Student: What is the starting design, and how does it sit?

The target is small ribosomal subunit protein uS9, from the Terrabacteria group: MDTNTAYGTGRRKTSIARVWISAGDGDVQVNDKPVAEYFVRHALVQRALQPLVATQNDGKLSVRAFTKGGGIAGQADALRHGIAKALVALDEENRSLLGPLGLLTRDPRAKERKKPFCRGARRRKQFSKR

The binder is an antibody Fv: VH: QVQLVQSGAEVKKPGSSVKVSCKASGGTLLSNAFSWVRQAPGQGLEWMGRIIGGNGIRNYAQKFQGRVTITADKSTSTAYMELSSLRSEDTAVYYCARTKYDIIFSGYYFDYWGQGTLVTVSS VL: DIQMTQSPSSVSASVGDRVTITCRASQGFSYGLAWYQQTPGKAPKLLIYAADNLHSGVPSRFSGSGSGTDFTLTISSLQPEDFATYYCQQYYSTPRTFGPGTKVDIK

Predicted starting complex, target first:
């Protein structure tokens, strides 16, 4: 364990990520695999690693993570959340960069899911009377 | 147009040290990472280590850990590589190269190279 | 560790020839591969990154392809300035490794 290791836990639906970050060569491992091998889809990798880019830490910090639960997309979101939390633990000033981007909150899109919009919303358009 | 200009050739005795400089044009040192790669006569390329210009974080290849020191001077936009306890097998051309990071693969490649510095180790 | 090999180790060719160089990895991957050109007495020069993307200023006669364990650099019509040694480099996983090189000589 080196002197600048920080830890964070991320969550998205049933997905959980446990994340350690440290100074290093920029290597990112998920479940003992390179991140690109684990997620396969480059869009998921870019999404998961967004907090590193947002804090200008891409290529400067190494990440080791363990993800479980849910689907691959949910795990990528859990990883993103976990990396953001670990970055704040590493340097509290990262909060000012990550907070406005919504990267520190667990559930930025849950409102659409919790409101069954399609089931109820269209019924009331019927009473437009004029 | 990135330019990397290295110090001149050196002849060294076994057991001594060498320090090679690499000046980066236009202040690009602070926004970039730089690697040192060497090439023995008639041989391939061997990565030695890198420094991130802005924060000074350094990574060394295991083979060189304990013998190599990479530093940077922000005021002169110059990176340095010092190799100690020189042996005849350290005779090589030493290159500095700008390290380009690929976020998708968590990896790096070298998009601009210095002209190289020949270091000859002989008694 | 991913070990890289190259074939052929050397090739003799004439101006105008199509030259194909193969880089083989000890385990399969996609995209994390670069190609470099080194003329005698000069520094290496990046040709291709991410397996098939031409670096800025590189002539269109150079192309890269491949995935899995086999990656190919192709020079569609060899020019006099193309006589050099070509290296591949994987950057898919740690440690990042170079191939041993392929020398392209004038026939």
């Amino acid at each position: 364990m080196d002197t600048n290791t920080a830890y964070g836990t991320g969550r998205r639906k049933t997905s959980i990520a446990r994340v350690w970050i440290s100074a290093g060569d920029g290597d990112v491992q998920v479940n003992d695999k390179p991140v690109a091998e684990y997620f396969v889809r480059h869009a998921l990798v870019q999404r998961a690693l967004q907090p590193l880019v947002a804090t200008q830490n891409d290529g400067k910090l190494s990440v080791r993570a363990f993800t479980k639960g849910g689907g691959i997309a949910g795990q990528a979101d859990a990883l993103r959340h976990g990396i953001a939390k670990a970055l704040v633990a590493l340097d509290e000033e990262n909060r000012s960069l990550l907070g406005p981007l919504g990267l520190l909150t667990r559930d930025p899109r849950a409102k659409e899911r919790k409101k069954p919009f399609c089931r109820g919303a269209r019924r009331r358009k019927q009473f437009s009377k004029r | 147009q990135v330019q990397l200009v290295q110090s001149g050739a050196e002849v060294k005795k076994p057991g001594s040290s060498v320090k090679v400089s690499c000046k980066a044009s236009g202040g690009t040192l602070l926004s970039n990472a730089f690697s040192w790669v060497r090439q023995a006569p008639g041989q391939g390329l061997e990565w030695m280590g890198r420094i991130i210009g802005g924060n000074g974080i350094r990574n060394y290849a295991q083979k060189f850990q304990g013998r190599v020191t990479i530093t940077a001077d922000k005021s002169t936009s110059t990176a340095y590589m010092e190799l100690s306890s020189l042996r005849s097998e350290d005779t090589a051309v030493y290159y500095c190269a700008r390290t380009k990071y690929d976020i998708i693969f968590s990896g790096y490649y070298f998009d601009y190279w210095g002209q190289g510095t020949l270091v000859t180790v002989s008694s | 560790d991913i070990q890289m090999t190259q074939s052929p180790s050397s090739v003799s060719a004439s101006v105008g020839d199509r030259v194909t160089i193969t880089c083989r990895a000890s385990q399969g991957f996609s995209y994390g591969l670069a190609w470099y050109q080194q003329t005698p007495g000069k520094a290496p020069k990046l040709l291709i990154y991410a397996a098939d993307n031409l670096h800025s200023g590189v002539p269109s006669r150079f192309s890269g392809s491949g995935s899995g364990t086999d990656f190919t650099l192709t020079i569609s019509s060899l020019q006099p300035e193309d006589f050099a040694t070509y290296y591949c480099q994987q950057y898919y996983s740690t440690p990042r490794t170079f191939g041993p090189g392929t020398k392209v000589d004038i026939k």

Tutor: The structures are computed, and every binding verdict is a prediction from them, not a measurement. Numbering runs sequentially along each chain. HC and LC mark the binder's heavy and light chains; other residues are the target's.

CDR-H3 supplies much of the interface. HC Tyr101 hydrogen-bonds to the Gly26 backbone and rests against Asp58 and Gly59. HC Ile103, Ile104 and Phe105 cover a helical patch including Ala36, His42, Gln46, Leu49 and Val53, while HC Ser106 meets Asp27 and Val28. HC Arg50 hydrogen-bonds to the Asp25 and Gly59 backbones, and LC Arg96 forms a salt bridge with Asp25.

Student: Quick check on HC S106P: predicted gain, loss, or wash?

Tutor: Loss. This CDR-H3 position keeps Val28 but trades Asp27 for Val35, and HC Asn59 leaves Asp25. Proline restricts the backbone and removes its NH, which may suit this loop poorly.

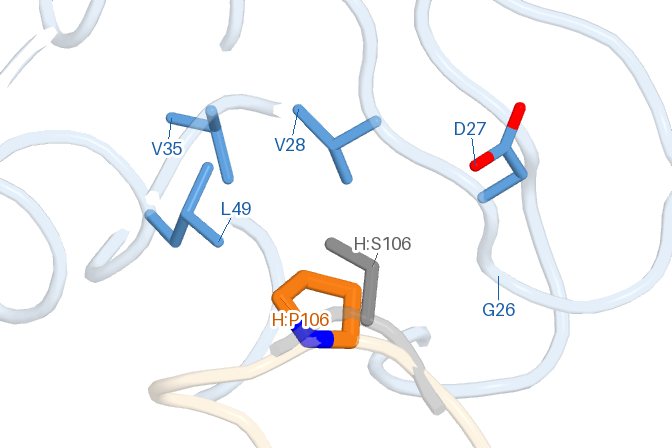
HC S106P near Asp27, Val28 and Val35, with the old side chain gray, the new orange and target residues blue. Only one of the repeated predictions is pictured each time, with dashes for its possible hydrogen bonds; the text follows the consensus of the predictions, so the two can differ.

Student: Can I order HC Y101F without worrying about binding?

Tutor: No, predicted binding drops. The ring still meets Gly26, Asp58 and Gly59, but the hydrogen bond to Gly26 goes with the hydroxyl. The pose shifts, and new contacts, including an HC Arg50 salt bridge to Asp25, apparently don't compensate.

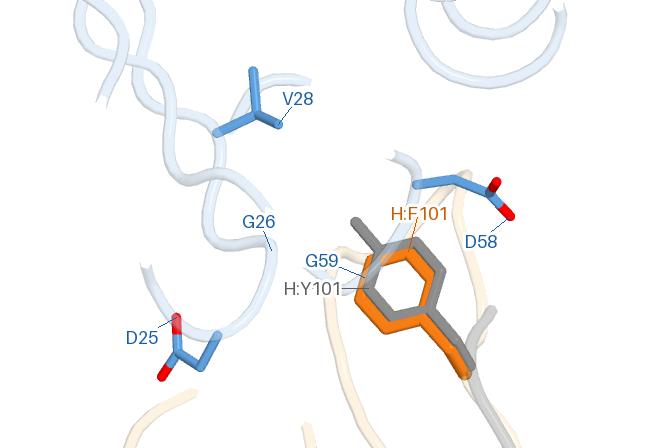
HC Y101F beside Gly26, Asp58 and Gly59.

Student: True or false: HC I103F would outperform the parent sequence.

Tutor: False, it is predicted to do far worse. The isoleucine lies against Leu49 and Val53; with phenylalanine, no reliable complex emerges. A broad, rigid ring probably fits that helical surface badly, despite being hydrophobic.

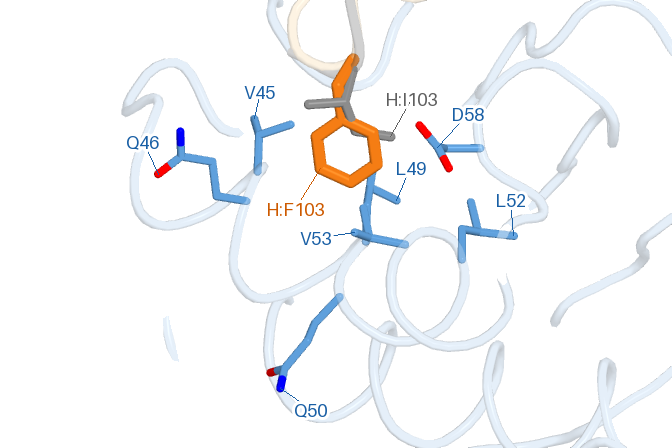
HC I103F with Gln46, Leu49 and Val53.

Student: Say whether HC S106H/LC R96M raises predicted binding.

Tutor: It doesn't; it lowers it sharply, and the binder's placement becomes uncertain. Histidine adds bulk by Asp27 and Val28, while methionine in CDR-L3 cannot form a salt bridge with Asp25. Either substitution, or both, could be responsible.

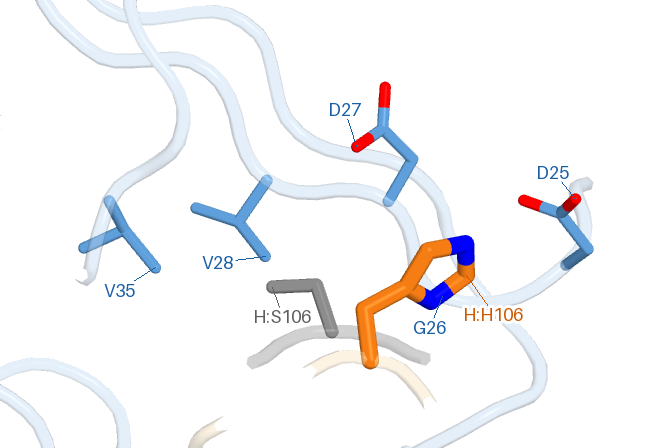
HC S106H near Asp27 and Val28.

Student: Up, down, or flat: modelled binding after HC Y101N?

Tutor: Far down, with no dependable binding position. Asparagine can hydrogen-bond, but is probably too short to reach Gly26 while replacing the ring against Asp58 and Gly59.

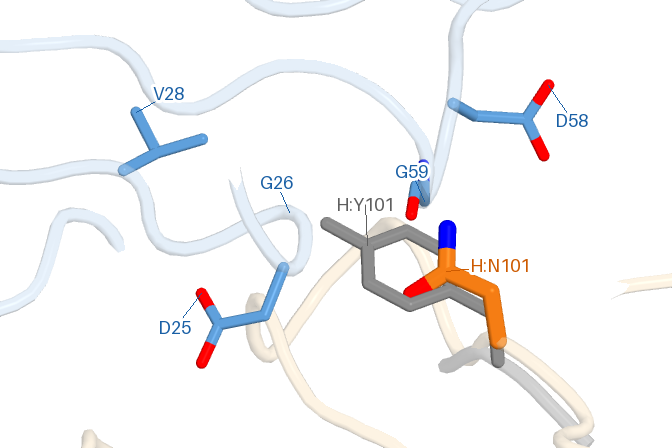
HC Y101N with Gly26, Asp58 and Gly59.

Student: Does predicted binding rise after HC Y108P?

Tutor: No, it falls steeply, leaving the docking unresolved. This tyrosine only grazes Asp25, so direct contact explains little. Proline may distort CDR-H3.

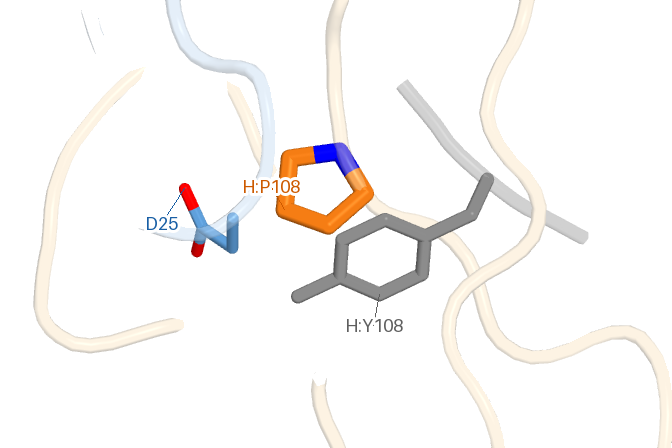
HC Y108P near Asp25.

Student: HC Y101L: gain, loss, or wash?

Tutor: A large predicted loss, without a trustworthy complex. Leucine offers neither the hydroxyl for Gly26 nor a flat face for Asp58 and Gly59. Since phenylalanine costs less, the ring itself seems to matter.

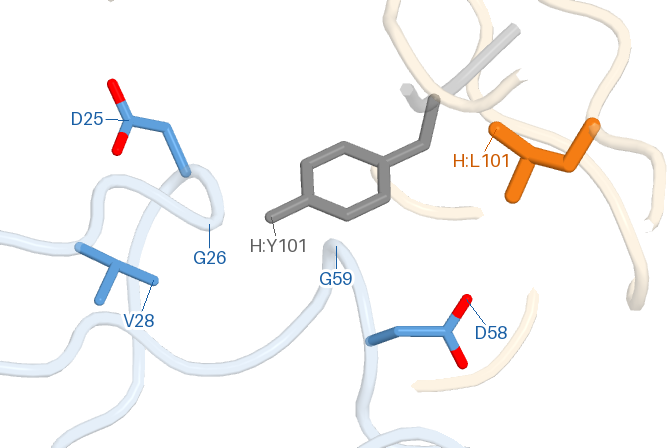
HC Y101L laid onto the parent's pose, beside Gly26, Asp58 and Gly59.

Student: Can I order LC F29I without losing binding?

Tutor: Yes, binding is predicted to improve, and this candidate becomes the parent sequence. Neither side chain at this CDR-L1 position keeps hold of the target, so contacts don't explain the gain. Isoleucine might support the loop better.

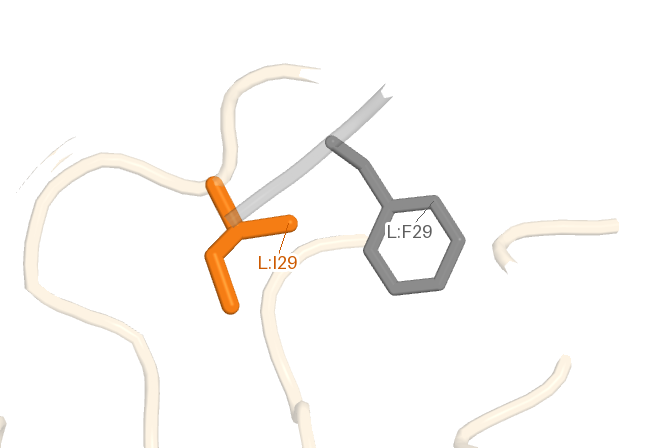
LC F29I, with no target residue close enough to draw.

Student: True or false: HC Y109A would beat the new parent sequence.

Tutor: False, it is expected to trail far behind. The tyrosine makes no lasting target contact, yet alanine leaves the binding arrangement in doubt. The ring may brace CDR-H3 from within the antibody.

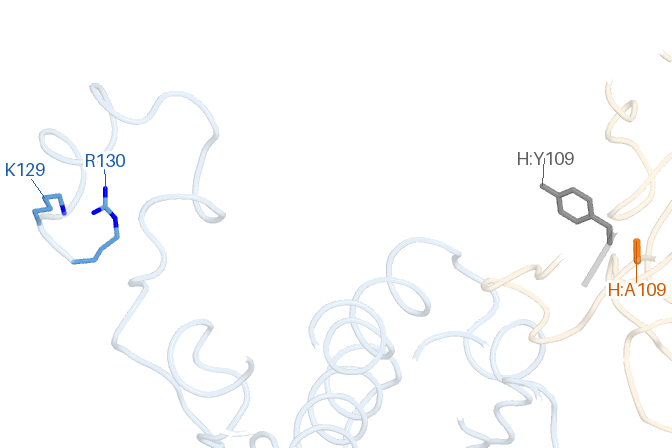
HC Y109A, shown with Lys129 and Arg130.

Student: Does HC S106T raise predicted binding?

Tutor: It does, so it joins LC F29I in the parent sequence. Threonine keeps Val28 and gives up Asp27, and the LC Arg96 salt bridge with Asp25 disappears. The contacts alone don't explain a gain. Perhaps the added methyl suits Val28, while threonine, unlike proline, retains a hydroxyl and backbone NH.

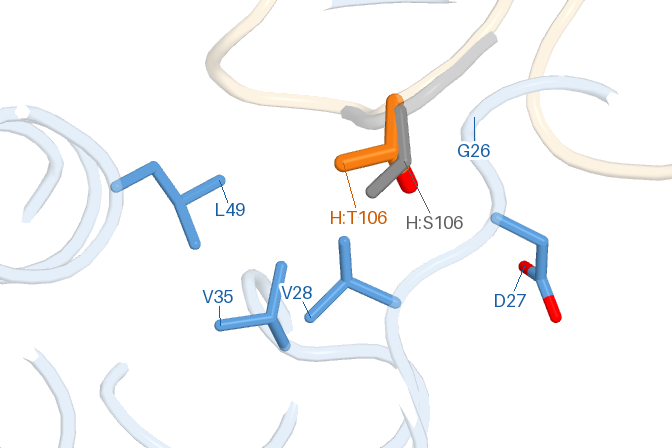
HC S106T beside Asp27 and Val28.

Student: Up, down, or flat after HC I57V?

Tutor: Down, by prediction. In the current parent sequence this CDR-H2 residue lies on Ala23 and Gly24, and valine does too. With one carbon fewer, it may cover them less snugly.

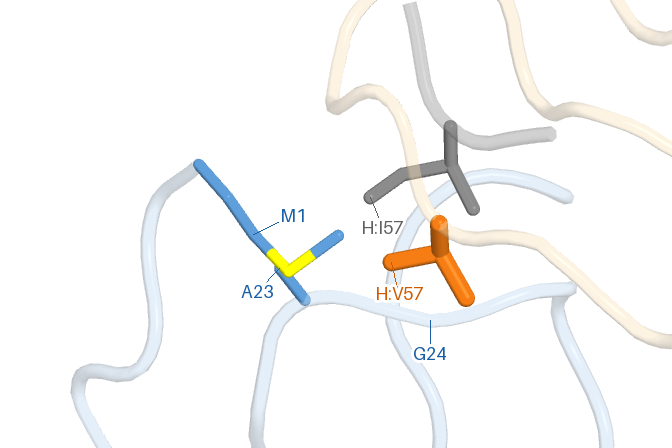
HC I57V against Ala23 and Gly24.

Student: Determine whether modelled binding rises after HC F105S.

Tutor: No, it falls. Phenylalanine rests on Ala36, whereas serine makes no consistent contact. A small polar side chain presumably leaves that nonpolar spot uncovered.

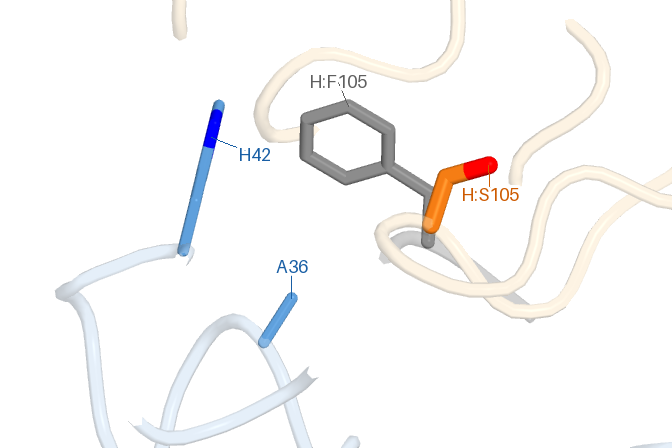
HC F105S near Ala36 and His42.

Student: Gain, loss, or wash for HC F110A/LC R96H?

Tutor: A predicted gain, and both substitutions enter the parent sequence. Neither position, in CDR-H3 and CDR-L3 respectively, holds the target before or after, but HC Tyr108 now settles against Gly59. Smaller side chains might let CDR-H3 reseat, though neither substitution can be credited alone.

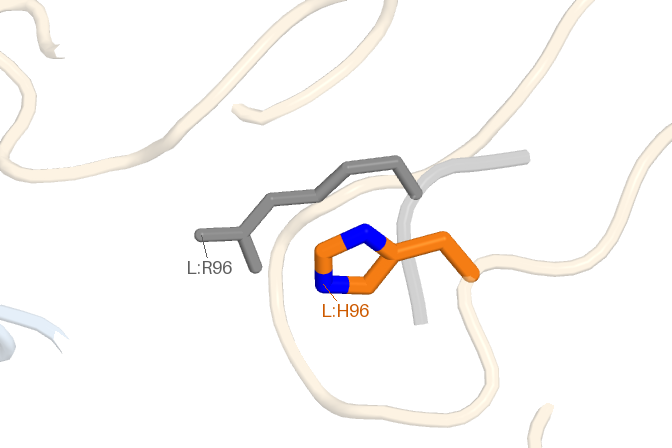
LC R96H, with no target residue within drawing range.

Student: Can I order HC L30D/Y108W without losing binding?

Tutor: Yes, predicted binding holds about steady, so the parent sequence stays. In CDR-H1, aspartate brushes Lys60, where leucine had no stable contact. Tryptophan still lies on Gly59, but hydrogen-bonds to the backbone of Asp25 instead of Gly59. Another aromatic donor seems acceptable, although the two effects could cancel.

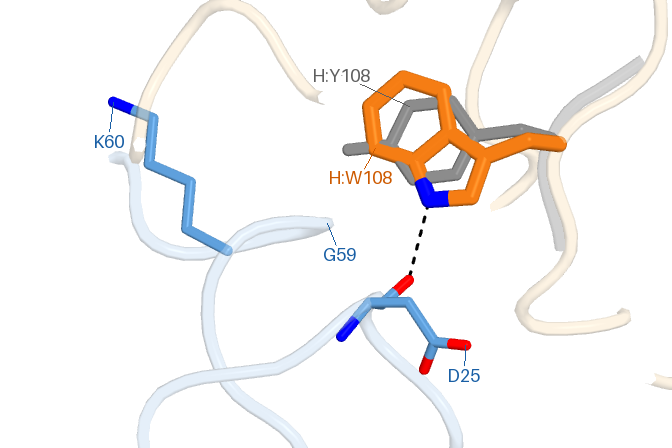
HC Y108W with Asp25, Gly59 and Lys60.

Student: True or false: HC R50S/Y108F would outperform the parent sequence.

Tutor: False, the prediction is far worse. Serine loses the salt bridge that HC Arg50 now makes with Asp25. Phenylalanine stays against Gly59 but cannot hydrogen-bond to it. HC Ile104 picks up Val45, which apparently cannot offset two polar losses whose separate costs are unknown.

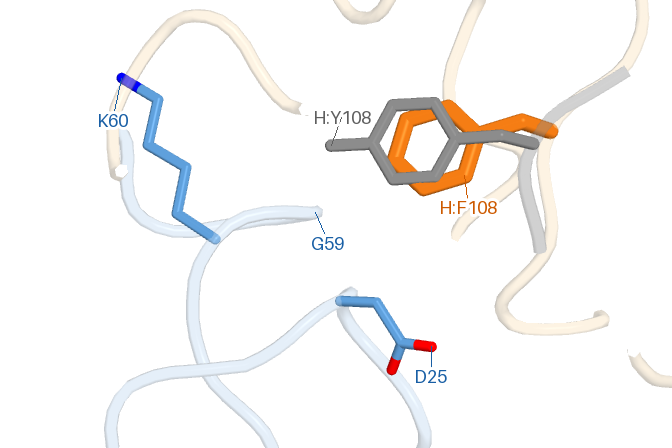
HC Y108F with Asp25, Gly59 and Lys60.

Student: Say whether HC Y101N/Y108T raises predicted binding.

Tutor: It doesn't; it lowers it greatly, and no convincing complex forms. Both tyrosines touch Gly59 and hydrogen-bond to backbone, at Gly26 and Gly59 respectively, and short replacements probably cannot reach. HC Y101N was already very damaging alone, so threonine's share is unclear.

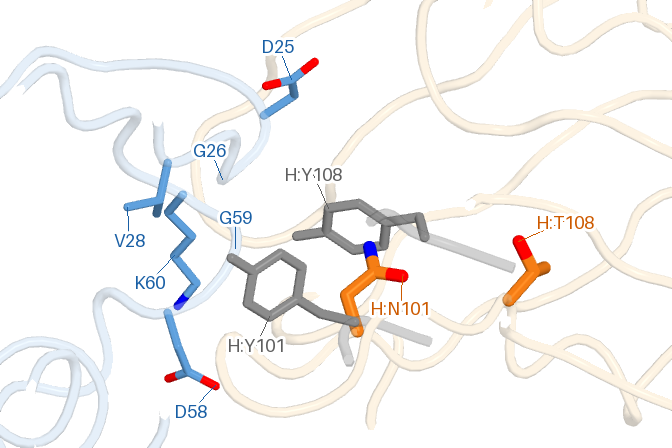
HC Y101N/Y108T laid onto the parent's pose, near Gly26, Asp58 and Gly59.

Student: Which design comes out best?

Tutor: The one carrying HC S106T/F110A and LC F29I/R96H. It is predicted to bind far better than the start, with a confidently modelled interface.

Its sequence is: VH: QVQLVQSGAEVKKPGSSVKVSCKASGGTLLSNAFSWVRQAPGQGLEWMGRIIGGNGIRNYAQKFQGRVTITADKSTSTAYMELSSLRSEDTAVYYCARTKYDIIFTGYYADYWGQGTLVTVSS VL: DIQMTQSPSSVSASVGDRVTITCRASQGISYGLAWYQQTPGKAPKLLIYAADNLHSGVPSRFSGSGSGTDFTLTISSLQPEDFATYYCQQYYSTPHTFGPGTKVDIK

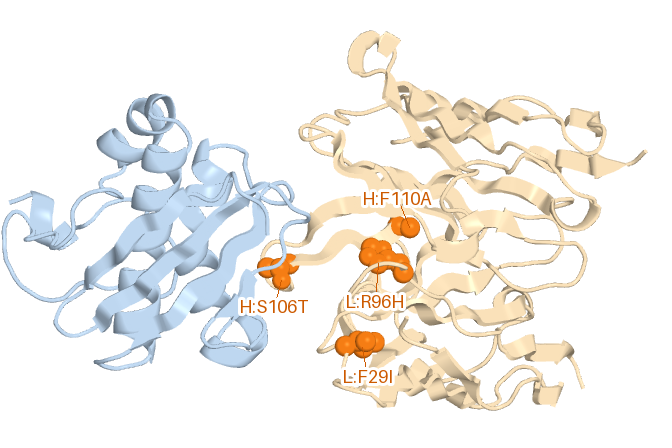
The final complex, with the target pale blue, the binder pale orange and changed side chains as orange spheres.

Student: What does this target want from a binder?

Tutor: The predictions favor aromatic hydrogen-bond donors against its glycine-containing loops, where backbone is accessible: tyrosine at HC 101 for Gly26, and tyrosine, or possibly tryptophan, at HC 108 by Gly59. HC Arg50 supplies a positive partner for Asp25, and HC Ile57 covers Ala23 and Gly24.

On the helices, they favor well-fitted hydrophobic side chains: HC Ile103 on Leu49 and Val53, HC Ile104 on His42 and Gln46, and HC Phe105 on Ala36 and His42. Threonine at HC 106 suits Val28. At the edges, HC Asn55 hydrogen-bonds to the Gly24 and Lys60 backbones and LC Ser30 to Glu37, while LC Tyr92 rests on Pro34, though none of these three is varied.

The predictions argue against proline at HC 106 or 108, phenylalanine at HC 103, shrinking HC 57 or 105, and removing the hydroxyl or ring of HC Tyr101. Residues without direct contact matter too: they favor keeping HC Tyr109, along with LC Ile29 and the HC Ala110/LC His96 pair.